# Minibinder mutations at the R110 site of a bacterial oxidase-family protein

An arginine on a strand of the target, a bacterial pyridoxamine 5'-phosphate oxidase N-terminal domain-containing protein, offered a 91-residue minibinder both a charge to pair with and a long side chain to lie against. All structures and effects on binding described here were computed, not measured.

Target sequence: MLSSEVLDYVSRSVLCWLATVDETGQPNVSPKEIFTAFDSQHIVVANLASPTSARNIEVNPRVCISFVDIFVQKGFKVIGAARNIRRSDADFSKWSAPLEAMAGAKFPIRSVFVIQAVSVEPIIAPSYRFYAAETTEKSQVASAMQTYGVQRSGDV

Starting binder: SSDEVNIKFSEKALDKFDKLMDSGALDDYDAQQFYEKLTQASKILKKNKGPDDVLVLSAEFVKDSGGKKYFIFYLKDLKSDKLYKEREKVR

Co-folded model of the target and the binder:
Amino acid sequence: MLSSEVLDYVSRSVLCWLATVDETGQPNVSPKEIFTAFDSQHIVVANLASPTSARNIEVNPRVCISFVDIFVQKGFKVIGAARNIRRSDADFSKWSAPLEAMAGAKFPIRSVFVIQAVSVEPIIAPSYRFYAAETTEKSQVASAMQTYGVQRSGDV
Amino acid sequence: SSDEVNIKFSEKALDKFDKLMDSGALDDYDAQQFYEKLTQASKILKKNKGPDDVLVLSAEFVKDSGGKKYFIFYLKDLKSDKLYKEREKVR
Repeated sequence: MLSSEVLDYVSRSVLCWLATVDETGQPNVSPKEIFTAFDSQHIVVANLASPTSARNIEVNPRVCISFVDIFVQKGFKVIGAARNIRRSDADFSKWSAPLEAMAGAKFPIRSVFVIQAVSVEPIIAPSYRFYAAETTEKSQVASAMQTYGVQRSGDV
Repeated sequence: SSDEVNIKFSEKALDKFDKLMDSGALDDYDAQQFYEKLTQASKILKKNKGPDDVLVLSAEFVKDSGGKKYFIFYLKDLKSDKLYKEREKVR
């Protein structure tokens, strides 16, 4: 069950991080750029050129996908079961439709990773808990901007 | 971009791309370079008075005897039907 707060972090994440495992349990984690919530129970991820993720999902459906705002330093991870839905599958157009609007017409979506949510856990930077009196989203954004050497457009 | 080549894929090329990706011959870094190198090859062709619109007919991934890796793209100019074979080094 993907709450409105989880959906907010999905929509504002530039990258999500998908963890998969092979048949021996060897983990892989890789970033994904084109993804969205399909409904309250499913996340869909476009596979353009992710052979390791695709191969792992074919042999082990257990995945974890995370959505983190790197400035706020909060987010969610979704523990789920994934299927690799290929263009030859009857339901491909159903699952790929919201992703095709995001991807445009540049390159074909090879397959869709359809992730059914099993559980959702918050991701919270430890400073929110260890230094609760001092840590706010505003202070974490300011700290992250300093670390990355950026500022808002128009700041003098 | 105004200088970009419009790249289309035939059904046969999509099937070959799927087989290439499923084969285990490519790690993720190699696979991620596929679109980059295809775009690069297409831009080089356009610079040499080549096509604005290409159809990808096929692609291969090759390791030579020295361990160097290449994509080979088989392309057709949609205007003239001229055929191209373009080789791009993979890092």

On the binder's first helix, F17 and M21 rested against that arginine, target R110, while D18 and D22 formed salt bridges to it. On the second helix, D28 hydrogen-bonded to target T52, A31 lay against target A49 and P51, and Y35 met target L48, F107 and P108.

Each mutant was made from, and compared with, the best design so far, called the parent. Residues belong to the binder unless marked as the target's.

## The second helix, from target T52 to K106

Predicted binding after D28I was far worse than that of the parent. D28 had hydrogen-bonded to both the backbone and the side chain of target T52, which isoleucine cannot do. That loss was a plausible cause, although the mutant could not be placed reliably on the target.

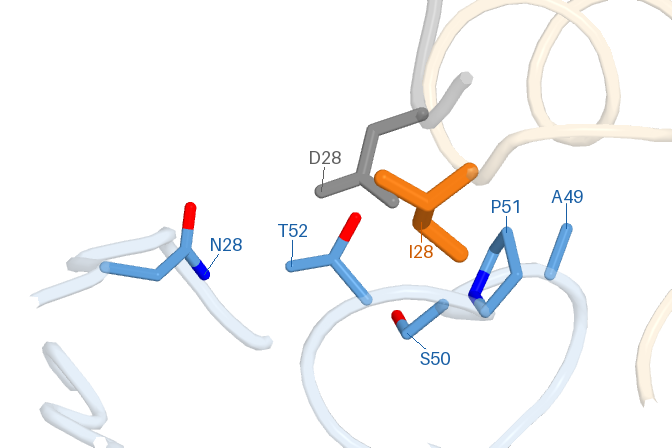
D28I laid onto the parent's pose near target S50, P51 and T52, with the old side chain gray, the new one orange and target residues blue. Only one of the repeated predictions is pictured each time, with dashes for its possible hydrogen bonds; the description keeps to bonds found in a majority of the models.

In the A31F mutant, modelled recognition of the target was far poorer. Alanine's methyl group had fitted against target A49 and P51, probably leaving no room for a phenyl ring. No trustworthy complex emerged to confirm a clash.

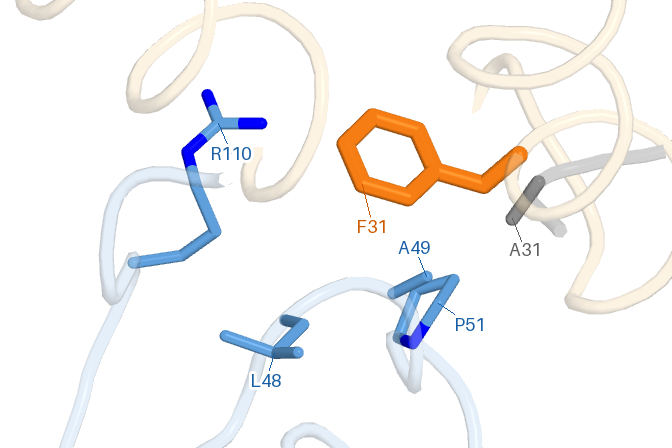
A31F with target L48, A49, P51 and R110.

When the binder took on T39D, its predicted engagement was about the same. Threonine had only grazed target F107, whereas aspartate formed a salt bridge with target K106. The cost of drawing charges out of water may have offset the pairing, and the parent was retained.

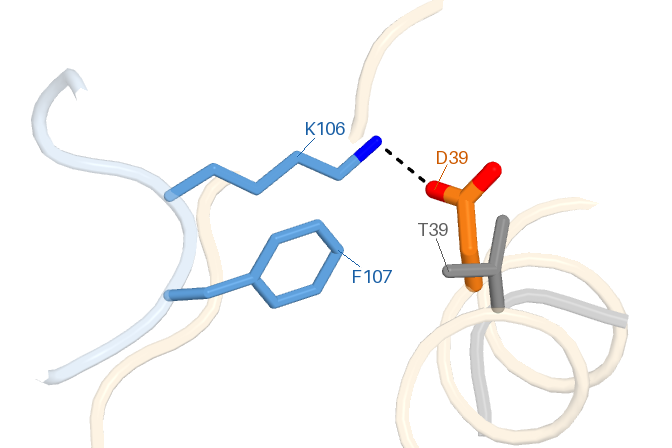
T39D beside target K106 and F107.

## The target's arginines and the P51–T52 edge

The computed consequence of D22Q, D30E and T39D together was strengthened binding, and this mutant became the parent. Q22 gave up the salt bridges to target R86 and R110 and only brushed the former. Position 30 still had no stable contact, and D39 again paired with target K106.

Elsewhere, Y35 gained a hydrogen bond to the target L48 backbone, L14 shifted from target R87 to R110, and D18 lost its bridge to target R87. T39D alone had been neutral, so the gain could not be assigned to any single mutation.

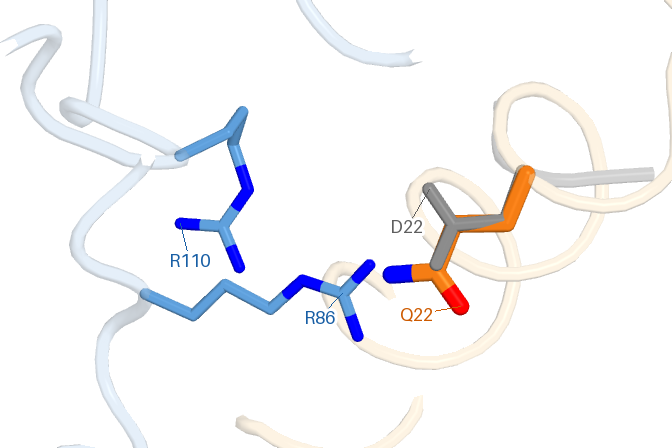
D22Q with target R86 and R110.

Binding after E11K, F17I and D28E was predicted to be far worse than the parent's. The charge reversal removed E11's salt bridge to target R87, and I17 scarcely reached target R110, where the ring had rested. E28 kept the hydrogen bonds to target T52 but leaned on target S50 instead of P51 and T52. M21 and A31 also lost some packing, suggesting a looser fit overall.

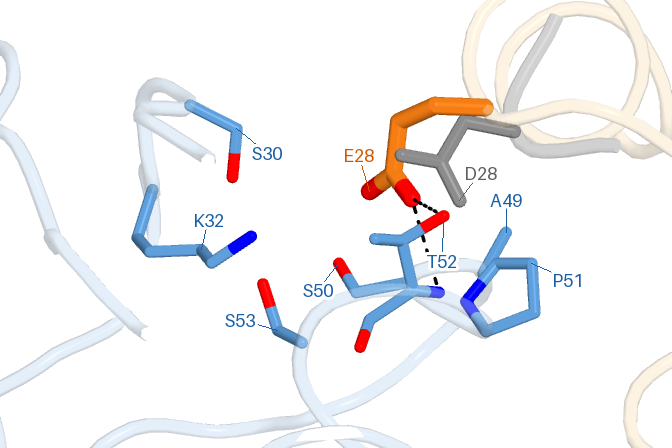
D28E among target A49, S50, P51, T52 and S53.

In the E11L mutant, computed recognition was far poorer, and the binder's placement became uncertain. Leucine could not replace the salt bridge to target R87, suggesting that this parent depended on an acidic partner for that arginine.

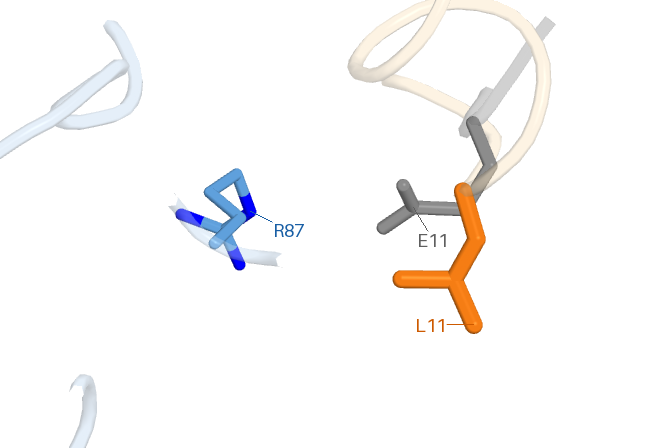
E11L next to target R87.

With L14K, engagement was expected to be severely impaired. L14 had nestled against target P108 and R110. No reliable arrangement was found for the mutant, but a positive charge beside the arginine was presumably a poor substitute for nonpolar packing.

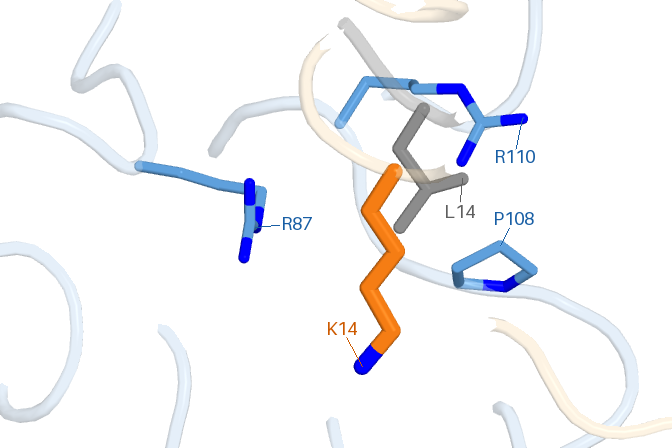
L14K with target R87, P108 and R110.

The predicted consequence of Q22M, L26P and D28S was greatly weakened binding, with no dependable model of the complex. Q22 and L26 had only skimmed target R86 and P51, respectively. Serine may have failed to reproduce D28's bonds to target T52, or proline may have distorted the binder's loop; the effects could not be separated.

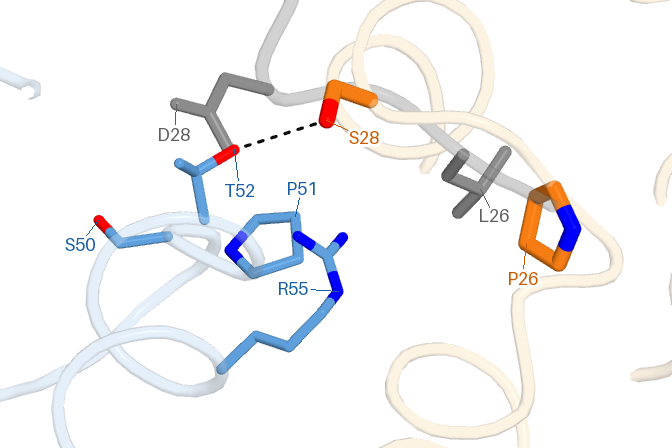
D28S and L26P near target S50, P51, T52 and R55.

Modelled binding after L26R was far worse than that of the parent, and the binding geometry was unresolved. Leucine's marginal contact with target P51 did not explain so large a loss. It may instead have supported the binder's own loop between the helices.

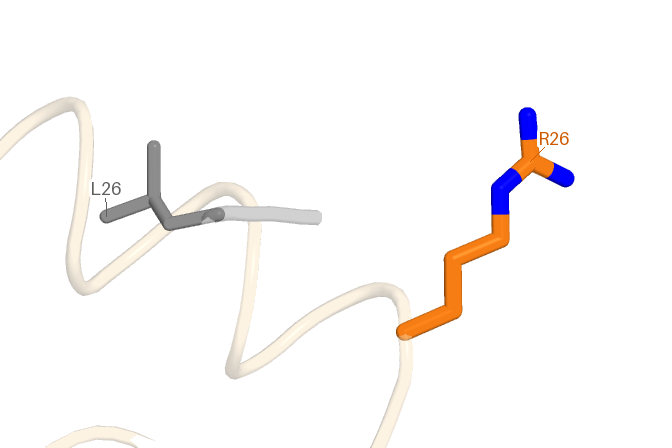
L26R laid onto the parent's pose, with no target residue close enough to be drawn.

## The surface around target A49 and P108

In the mutant carrying F17L, M21F and Q32R, predicted recognition was poorer. L17 made only glancing contact with target R110, and F21 kept methionine's contacts with target A49 and R110 but lost target P51. R32 gained a salt bridge to target E33, while D15 and D18 paired with target R87. The added charge pairs apparently did not make up for the altered packing.

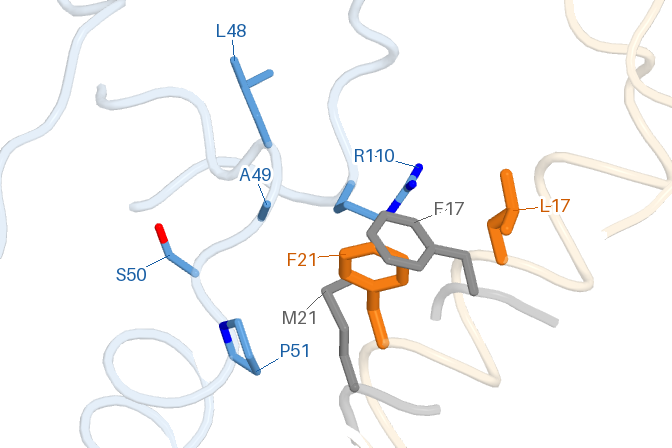
M21F and F17L with target A49, P51 and R110.

When the binder took on M21L alone, its computed engagement was impaired. Leucine held on to target P51 and R110 but lost target A49, and E4's salt bridge to target K106 also disappeared. Flexible, unbranched methionine seemed to span a surface that leucine and phenylalanine each covered only in part.

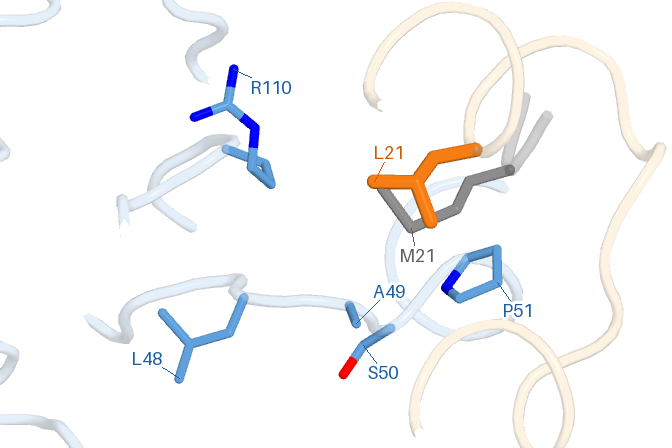
M21L against target A49, S50, P51 and R110.

The modelled consequence of E4Y, Q22Y and D28L was much weaker binding. These mutations removed the carboxylates through which E4 had paired with target K106 and D28 had bonded to target T52. No credible complex remained to inspect. The result echoed D28I, though the tyrosines may have contributed.

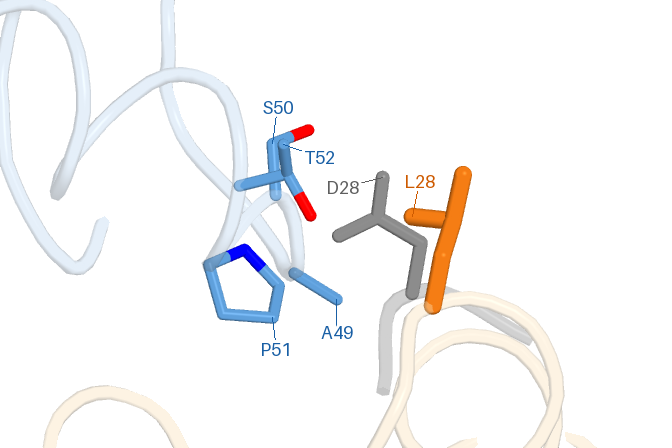
D28L laid onto the parent's pose beside target A49, S50, P51 and T52.

Binding after Y35L was predicted to be worse than the parent's. Leucine still touched target L48, A49 and F107, but lost tyrosine's hydrogen bonds to the backbone of target L48 and P108, along with its packing against that proline. Nonpolar contact alone appeared to be a weaker match than a long ring tipped with a hydroxyl.

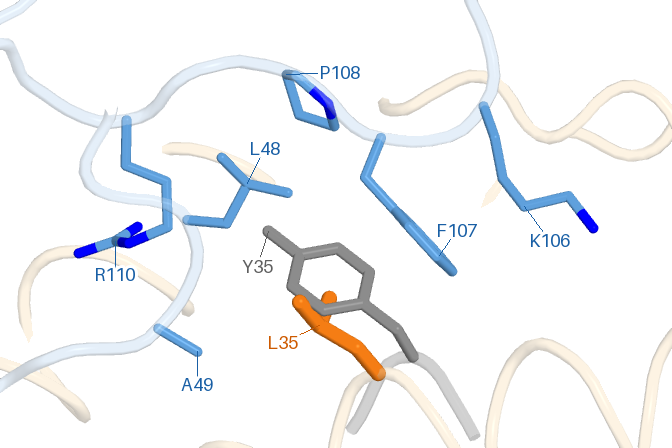
Y35L with target L48, A49, F107 and P108.

In the F9Y mutant, computed recognition improved, and it became the parent. The ring, on the binder's first strand, stayed against target P108, while the new hydroxyl hydrogen-bonded to the target K106 backbone. The gain probably came from adding a polar bond without giving up packing.

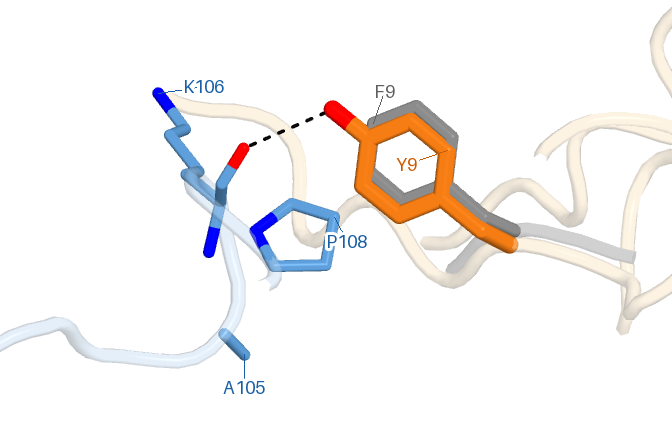
F9Y beside target A105, K106 and P108.

With Y9F, Q33E and Y35M, engagement was expected to be greatly impaired, and the binder had no well-defined position on the target. Q33 had made no lasting contact. The other mutations removed the hydroxyls that had bonded to the backbone of target K106, L48 and P108, a likely cause given the single mutants at positions 9 and 35.

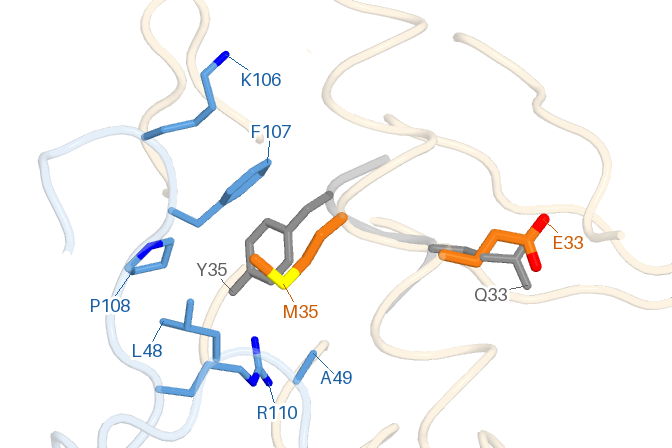
Y35M and Q33E near target L48, A49, F107 and P108.

## The interface margins and target R110

The predicted consequence of E36V was strengthened binding, making this mutant the parent. Neither side chain at this second-helix position contacted the target consistently, and E4 lost its salt bridge to target K106. The contacts did not explain the improvement.

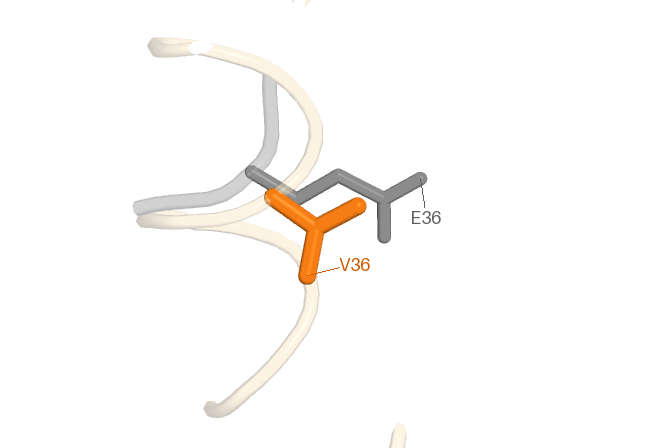
E36V, with no target residue near enough to be shown.

Computed binding after F17L, Q22L and L26T was worse than that of the parent. L17 lay against target P108 as well as R110, L22 settled against target R86 and R110, and T26, like leucine, hardly reached target P51. I7 gained contact with target K106, but M21 lost target P51. That loss or a change in the loop may have outweighed the new packing, though no mutation was isolated.

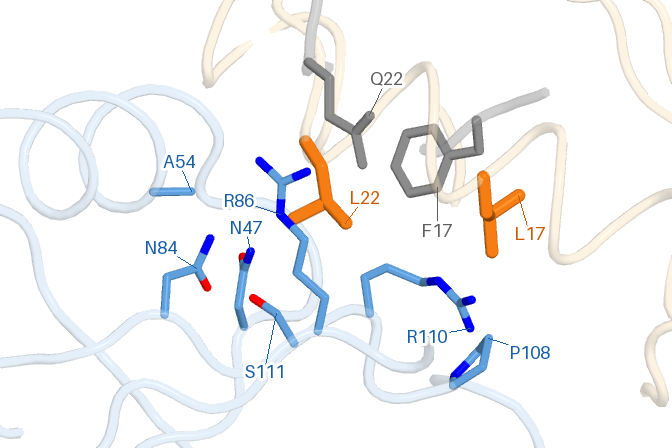
Q22L and F17L with target R86, P108 and R110.

## The whole interface

The best design overall was the E36V mutant, which also carried F9Y, D22Q, D30E and T39D. Its predicted binding was far better than that of the starting binder, and its interface was modelled with confidence.

Final binder: SSDEVNIKYSEKALDKFDKLMQSGALDDYEAQQFYVKLDQASKILKKNKGPDDVLVLSAEFVKDSGGKKYFIFYLKDLKSDKLYKEREKVR

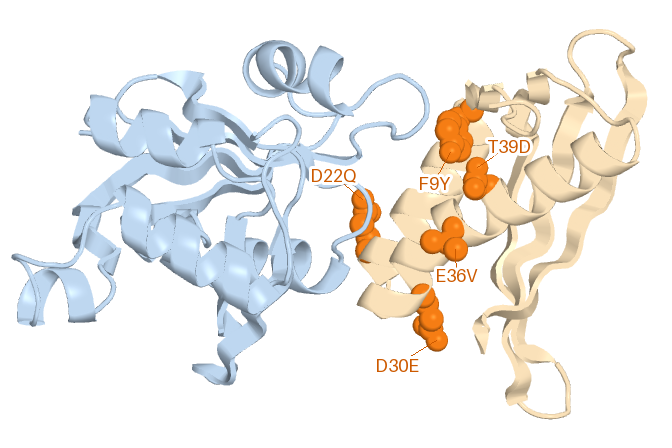
The final complex, with the target pale blue, the binder pale orange and side chains that differ from the start as orange spheres.

The predictions favored a binder that surrounded target R110 with nonpolar L14, F17 and M21 and paired its charge with D18. Target A49 and P51 were best covered by flexible methionine at 21 and small alanine at 31, with aspartate at 28 bonding to target T52. Tyrosines at 9 and 35 combined packing against target P108 with hydrogen bonds to the backbone of the target's loops. Around the edges, the preferred design kept acidic E11 and nonpolar L26, carried valine at 36, and included Q22, E30 and D39 as a set, with D39 facing target K106.

The predictions argued against bulk at 31, positive charge at 14 or 26, replacing D28 or M21, and losing either tyrosine's hydroxyl. Extra salt bridges or nonpolar contacts did not by themselves ensure better predicted binding.